# Mutating a nanobody against a LeuA allosteric domain protein

The target is a 2-isopropylmalate synthase LeuA allosteric (dimerisation) domain-containing protein from Actinomycetota.

Target sequence: MFERPAIISIEESAAEDHTRVAITLSWHDERYRGEAVGLSDPALRPRLVGEATLRAVEQVAHNRIRLRLGAVATTDLGPSQVAMAQVELDGDNGPFVGSALLKDRDASAATVRAVLDAINRRLEQVL

Starting nanobody, numbered sequentially along the chain: EVQLVESGGGLVQAGGSLRLSCAASGFTSGYALAYWYRQAPGKEREWVAAIDSFDNTAYADSVKGRFTISRDNSKNTVYLQMNSLKPEDTAVYYCNVRLIRPGGGEDEYWGQGTQVTVSS

Folding the sequences together gives this model.
């Protein structure tokens, strides 16, 4: 069974005109941080979370892979909400898709999990 | 040192189009967020459009649907395509870049501006 990086923290700080997101992942007792900075539009927040997550994953992989975020979305699935992510890997087949349920309406955490879900099998091949 | 140079301004009839360019030089590493502002005579400078490192964009309501911001990283250039121009769009247009470094340091740069004049 493939081990996966675990979420340590999701840090978001918003200024008037830009927002910084930092994601810290844990893998084999080491911590890996990724960050992204973009526009402070709340509608763009999930994309910024996804970008920061990919930067953190690239650190877990010691820059052996380069990832691009294709899309992120949140949608209803019956009484639940689901985060979905589409991720692309340079020089590989794609896109890869992942999803995760929101818990307590935490779209940021669900987005991180959806991104990890999209690429978990590819991470197995390089970690 | 980062330097920004705007170009592409000029005189145009209402309903016409112009494309502004903002060429950056002296670029350093970090997240570059680019903005267009404009300032009409006797008015405060106002925000027009923004683009981040991921090509997400945002626009002021007064230009939405008419203006398009874009970038070409191979030329270190940001563009503002302005269509369906109105006399109210007459202003000096300024390029603004914020460089946000890993770890939180931030620098802000402004160009000298380019004049856009829309006649009826």
């Amino acid at each position: 069974m493939f081990e996966r990086p675990a979420i340590i923290s999701i840090e978001e700080s918003a200024a008037e005109d830009h927002t910084r997101v930092a994601i810290t992942l844990s893998w084999h007792d080491e911590r890996y941080r990724g960050e992204a900075v973009g526009l402070s539009d709340p509608a763009l927040r999930p994309r910024l979370v996804g970008e920061a997550t990919l930067r953190a994953v690239e650190q877990v992989a010691h820059n052996r892979i380069r990832l691009r975020l294709g899309a992120v979305a949140t949608t209803d699935l019956g009484p639940s909400q689901v985060a979905m992510a589409q991720v692309e890997l340079d020089g590989d087949n794609g896109p890869f898709v992942g999803s995760a349920l929101l818990k307590d309406r935490d779209a940021s955490a669900a987005t991180v999990r959806a991104v990890l879900d999209a690429i978990n099998r590819r991470l197995e091949q390089v970690l | 040192e980062v330097q920004l140079v705007e170009s592409g301004g000029g005189l145009v009839q209402a309903g016409g189009s112009l494309r502004l360019s903002c060429a950056a030089s002296g670029f350093t590493s970090g997240y570059a967020l680019a903005y267009w502002y404009r300032q009409a005579p006797g008015k405060e400078r106002e925000w027009v459009a923004a683009i981040d490192s991921f090509d997400n964009t945002a626009y002021a309501d007064s230009v939405k649907g008419r203006f398009t911001i874009s970038r070409d990283n191979s030329k270190n250039t940001v563009y503002l395509q302005m269509n369906s121009l109105k006399p109210e769009d007459t202003a000096v247009y300024y390029c603004n870049v914020r460089l946000i470094r890993p770890g939180g340091g931030e620098d802000e740069y402004w160009g000298q501006g380019t004049q856009v004049t829309v006649s009826s």

All structures and effects described here come from computation rather than experiment.

## 1. Positions 31 and 103

The variant with binder tyrosine 31 to serine and glycine 103 to leucine is predicted to lose affinity relative to the starting design, which remains the baseline for comparison. Tyr31, in CDR1, lies against the target's strand residues Glu35, Ala36 and Val37 and hydrogen-bonds to the Glu35 backbone. The small serine sustains none of this, and Leu103 in CDR3 finds no lasting contact. Losing the ring is the likelier cause, though neither mutation is isolated.

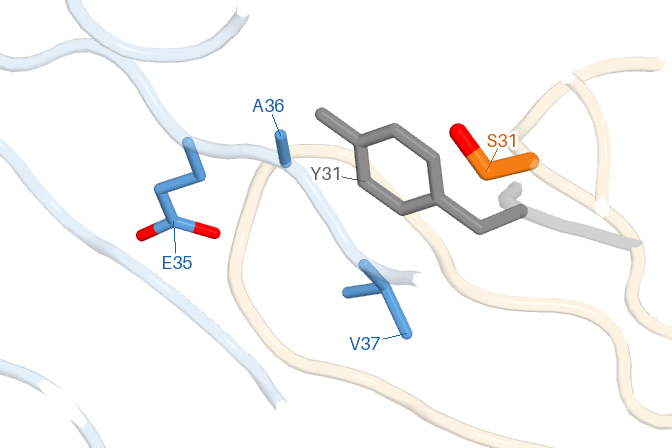
Binder tyrosine 31 to serine beside target Glu35, Ala36 and Val37, with the old side chain gray, the new one orange and target residues blue. Here and below, any dashes link polar atoms that lie close in one sampled model; only those that persist from model to model count as bonds in the text.

## 2. Position 100

The predicted binding verdict for isoleucine 100 to phenylalanine in the binder is an improvement. Both side chains reach from CDR3 to the target's His18 and Val37, but the broad ring probably covers them better. Binder Leu33 also gains contact with Val37. This variant becomes the baseline.

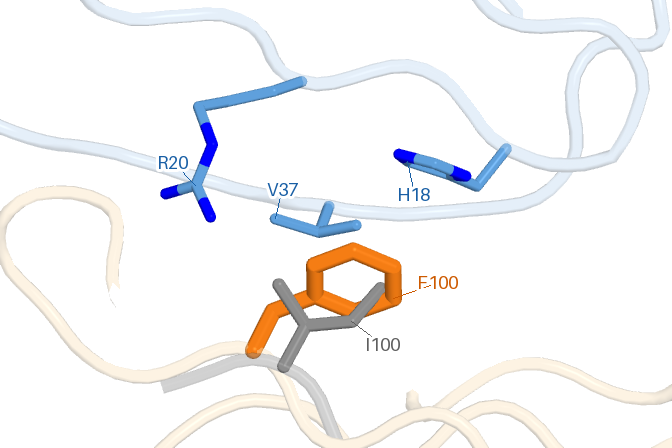
Isoleucine 100 to phenylalanine near target His18, Arg20 and Val37.

## 3. Position 52

For binder aspartate 52 to glutamate, the model indicates impaired binding. Either acid in this CDR2 position rests against target Gly38 and Leu39 and hydrogen-bonds to the Leu39 backbone, so the contacts do not explain the loss. The longer side chain may fit less comfortably. Asp52 stays.

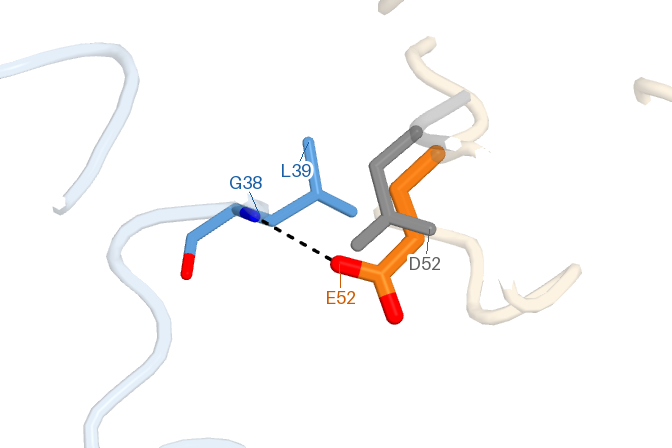
Aspartate 52 to glutamate beside target Gly38 and Leu39.

## 4. Position 101

For the variant with binder arginine 101 to aspartate, the computed strength of binding persists at about the same level. Both residues only graze target Arg20 and Glu35, which probably explains why reversing this CDR3 charge matters so little. The baseline keeps Arg101.

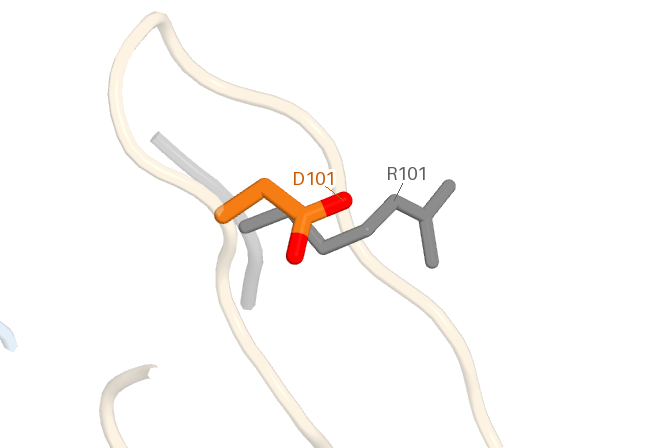
Arginine 101 to aspartate, with no target residue close enough to draw.

## 5. Positions 33, 98 and 100

With binder leucine 33 to lysine, arginine 98 to isoleucine and phenylalanine 100 to tyrosine, predicted affinity is severely compromised. No reliable bound arrangement emerges, so the baseline stands. Lysine puts a charge where CDR1's Leu33 meets target His18, Val37 and Gly38. Isoleucine cannot form the salt bridge from CDR3's Arg98 to target Asp17, and tyrosine adds a hydroxyl to the ring beside Val37. Any of these could contribute.

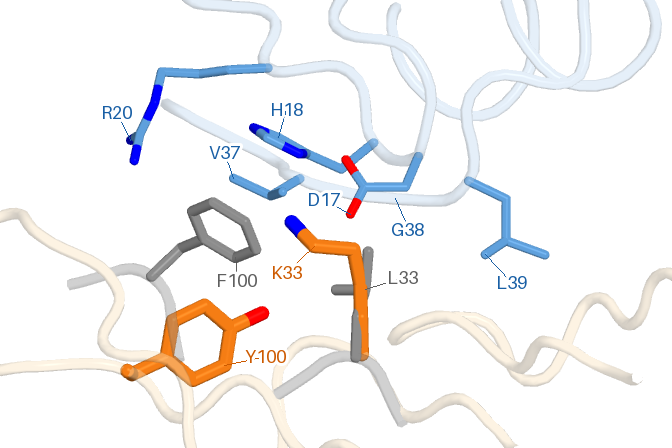
Leucine 33 to lysine and phenylalanine 100 to tyrosine, overlaid on the baseline pose near target Asp17, His18, Val37 and Gly38.

## 6. Positions 56 and 98

The variant with binder asparagine 56 to isoleucine and arginine 98 to tyrosine is expected to lose much of its affinity. The model cannot place it with confidence, and it is dropped. Asn56 in CDR2 touches target Leu44, a plausible partner for isoleucine. Suspicion therefore falls on again removing the positive charge facing Asp17, although that change is not tested alone.

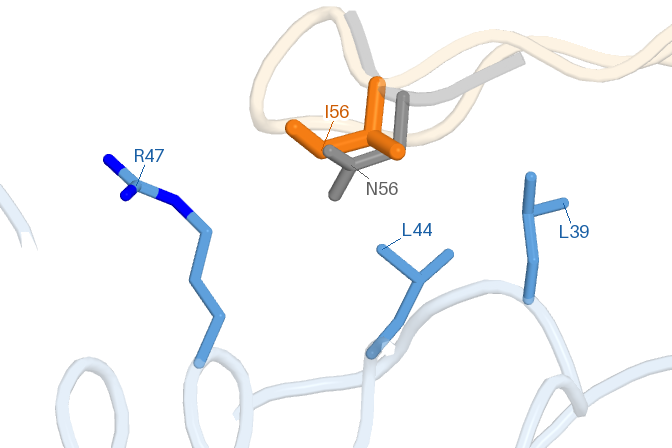
Asparagine 56 to isoleucine near target Leu39, Leu44 and Arg47.

## 7. Positions 33, 35 and 52

For leucine 33 to tyrosine, tyrosine 35 to histidine and aspartate 52 to serine in the binder, the computed verdict is much worse binding. The docking is uncertain, and the baseline is retained. Tyrosine may crowd the space Leu33 fills against target Gly38. The shorter histidine and serine may miss the hydrogen bonds that Tyr35 and Asp52 make to the backbones of target Asp17 and Leu39, respectively.

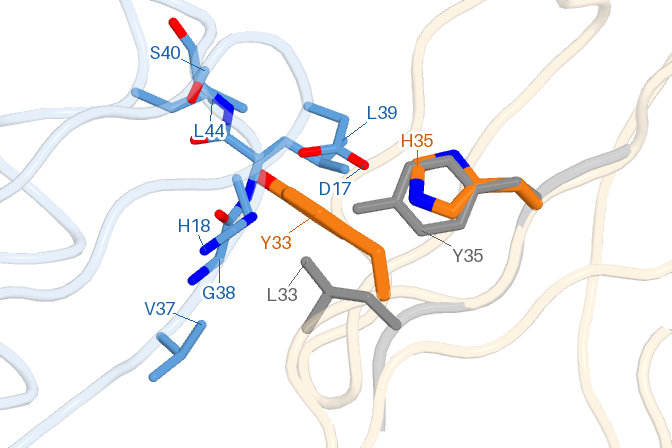
Leucine 33 to tyrosine and tyrosine 35 to histidine, overlaid on the baseline pose near target Asp17, His18, Gly38 and Leu39.

## 8. Position 52

The model's output for binder aspartate 52 to alanine is greatly impaired binding. Alanine still touches target Gly38 and Leu39, but its methyl group cannot hydrogen-bond to the Leu39 backbone. Binder Tyr31 also loses its hold on Glu35 and Ala36, and new contacts, including binder Ala32 with Val37 and Phe54 with Arg47, do not compensate. Together with the glutamate result, this suggests that both the polar group and its reach matter. Asp52 stays.

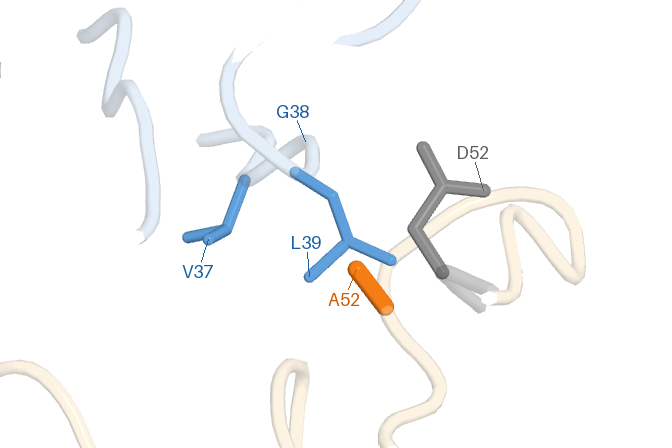
Aspartate 52 to alanine beside target Val37, Gly38 and Leu39.

## 9. Positions 52, 54 and 104

For the variant with binder aspartate 52 to asparagine, phenylalanine 54 to tryptophan and glycine 104 to valine, predicted binding strength shrinks sharply. With no dependable pose, it is set aside. Asparagine removes the charge next to target Leu39, tryptophan enlarges the CDR2 ring lying against Ala36, Leu48 and Glu51, and valine may stiffen CDR3. Their separate effects are unknown.

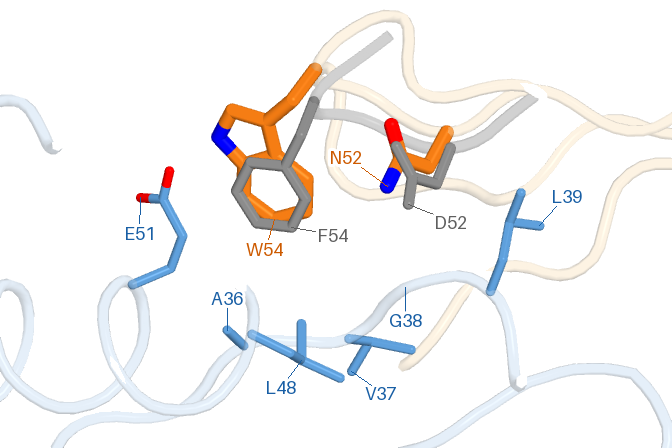
Phenylalanine 54 to tryptophan and aspartate 52 to asparagine, overlaid on the baseline pose near target Ala36, Leu39, Leu48 and Glu51.

## 10. Positions 31, 35 and 104

With binder tyrosine 31 to phenylalanine, tyrosine 35 to arginine and glycine 104 to glutamine, modelled affinity is essentially unaltered. Phe31 loses the hydrogen bond but still covers target Glu35, Ala36 and Val37. Arg35 replaces a hydrogen bond to Asp17 with a salt bridge, while Gln104 only brushes Arg20. Binder Leu33 shifts from His18, Val37 and Gly38 to Asp17 and Leu39. Gains and losses may cancel, and the baseline is unchanged.

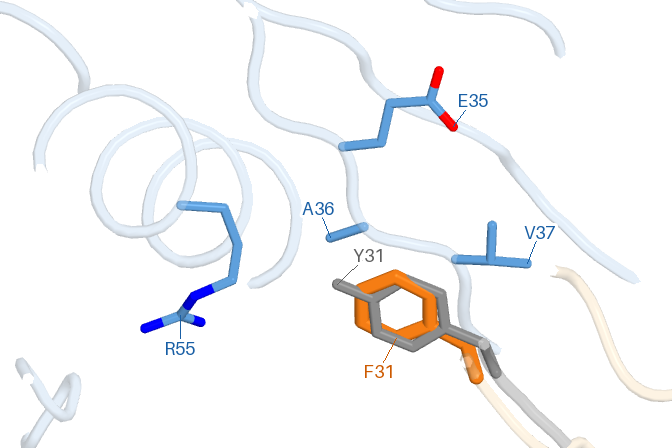
Tyrosine 31 to phenylalanine near target Glu35, Ala36, Val37 and Arg55.

## 11. Positions 33 and 106

The variant with binder leucine 33 to isoleucine and glutamate 106 to phenylalanine is predicted to gain affinity. Ile33 keeps target His18 and Gly38 and trades Val37 for Leu39. In CDR3, Phe106 settles against His18, which the glutamate hardly reached, and the backbones of binder Arg101 and Gly105 now hydrogen-bond to Arg20. Binder Tyr35 bonds to Asp17 itself instead of its backbone, while Tyr31 loses some contact with Glu35. A better-seated CDR3 may explain the gain, but either mutation could be responsible. Both enter the baseline.

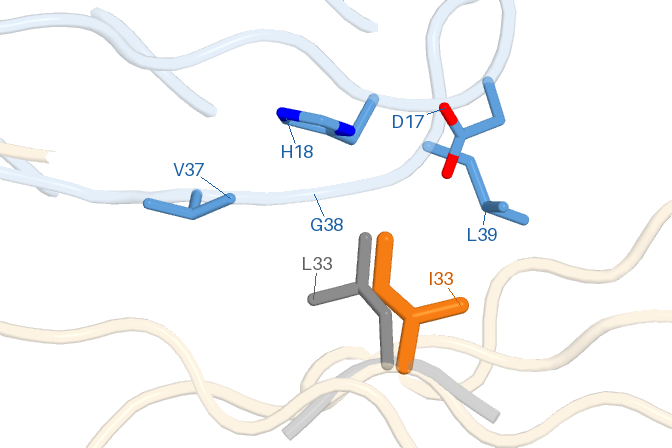
Leucine 33 to isoleucine near target His18, Val37, Gly38 and Leu39.

## 12. Positions 31, 54 and 104

The modelled verdict on tyrosine 31 to glutamine, phenylalanine 54 to leucine and glycine 104 to tyrosine in the binder is worse binding. Gln31 hydrogen-bonds to the backbones of target Glu35 and Val37 but no longer packs against Val37. Leu54 keeps Glu51 and exchanges Leu48 for Arg47, while the Tyr104 backbone bonds to Arg20. Binder Ile33 loses Leu39, and Tyr35 holds Asp17 only by its backbone. The added hydrogen bonds apparently cannot repay the lost packing, and the baseline stands.

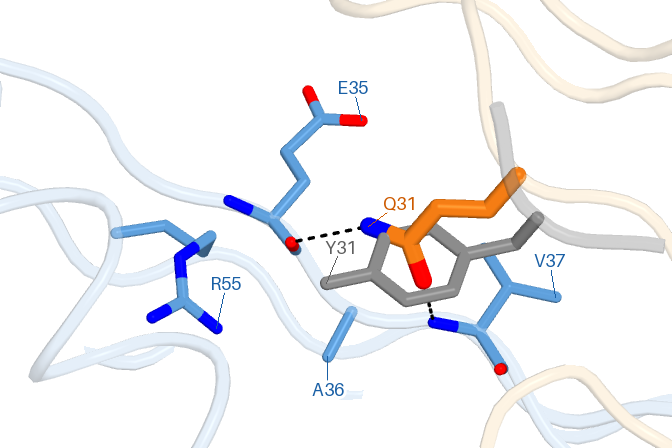
Tyrosine 31 to glutamine near target Glu35, Ala36, Val37 and Arg55.

## 13. Positions 56, 98 and 108

For binder asparagine 56 to valine, arginine 98 to lysine and glutamate 108 to serine, the model indicates improved binding. Val56 touches target Leu39 as well as Leu44, and Lys98 preserves the salt bridge to Asp17. Position 108 has no lasting contact before or after. Binder Ala50 gains contact with Leu39, and Tyr31 again lies against Glu35. Better hydrophobic cover of the leucines is a plausible cause, though not an isolated one. All three mutations join the baseline.

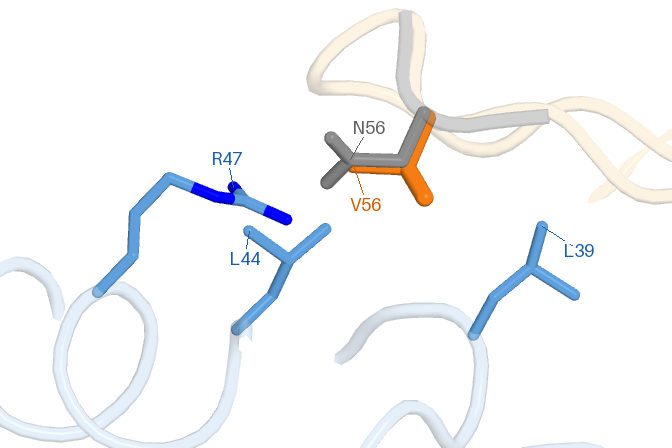
Asparagine 56 to valine near target Leu39, Leu44 and Arg47.

## 14. Positions 51 and 54

For the variant with binder isoleucine 51 to phenylalanine and phenylalanine 54 to tryptophan, computed binding strength falls steeply. Position 51 in CDR2 only skims target Leu39 either way. Trp54 keeps Leu48 and Glu51 and adds Ala36 and a hydrogen bond to the Val37 backbone, while binder Tyr35 shifts its bond to the Asp17 backbone. These contacts do not explain the loss, though the extra bulk may strain CDR2. Neither mutation is kept.

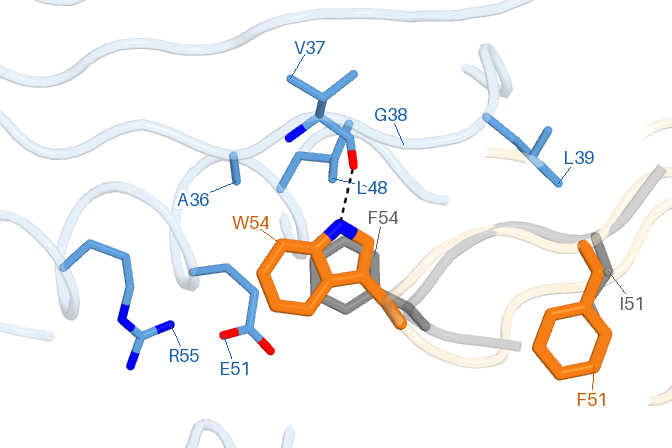
Phenylalanine 54 to tryptophan and isoleucine 51 to phenylalanine near target Ala36, Val37, Leu39, Leu48 and Glu51.

## 15. Position 100

With binder phenylalanine 100 to histidine, predicted affinity is badly compromised, and no trustworthy pose is found. The smaller, polar ring probably makes a poor cover for target His18 and Val37. Since isoleucine also supports a modelled complex, hydrophobicity seems to matter more here than a ring alone. Phe100 stays.

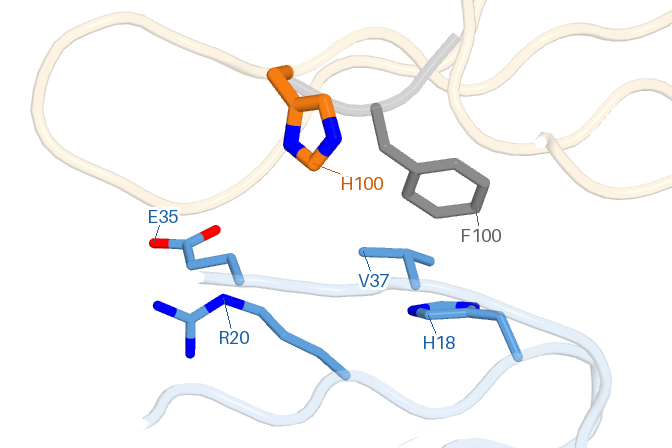
Phenylalanine 100 to histidine near target His18, Arg20, Glu35 and Val37.

## What the target wants from a binder

The best design overall is variant 13, which carries Ile33, Val56, Lys98, Phe100, Phe106 and Ser108. Its interface is modelled with confidence, and its predicted binding is far better than the starting nanobody's.

Final sequence: EVQLVESGGGLVQAGGSLRLSCAASGFTSGYAIAYWYRQAPGKEREWVAAIDSFDVTAYADSVKGRFTISRDNSKNTVYLQMNSLKPEDTAVYYCNVKLFRPGGGFDSYWGQGTQVTVSS

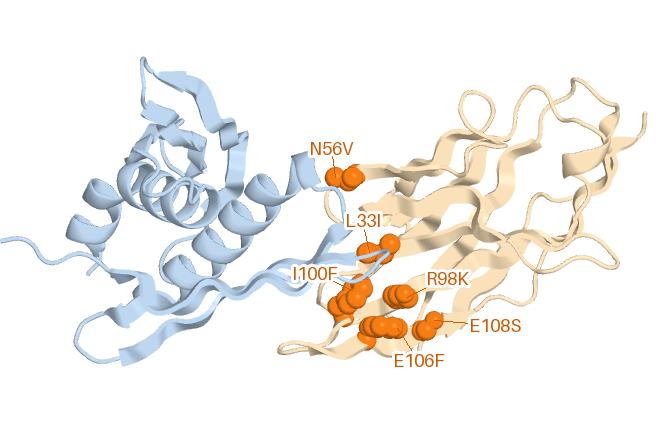
The final complex, with the target pale blue, the binder pale orange and side chains that differ from the start as orange spheres.

The predictions favor hydrophobic cover for the target's strands and neighboring helix. Binder Phe100 covers His18 and Val37, with Phe106 also against His18. Ile33, Ala50 and Val56 gather around Leu39, Val56 reaches Leu44, and Phe54 meets Leu48 and Glu51. An aromatic ring at binder position 31 suits the stretch from Glu35 to Val37.

They also favor well-placed polar partners: binder Asp52 for the Leu39 backbone, and Tyr35 plus a positive residue at 98 for Asp17. The CDR3 backbone adds hydrogen bonds to target Arg20 and Glu35.

The clearest changes to avoid are histidine at binder position 100 and alanine or glutamate at 52. Evidence from combined mutations also argues, less firmly, against an uncharged residue at 98, lysine or tyrosine at 33, tryptophan or leucine at 54, and losing the ring at 31.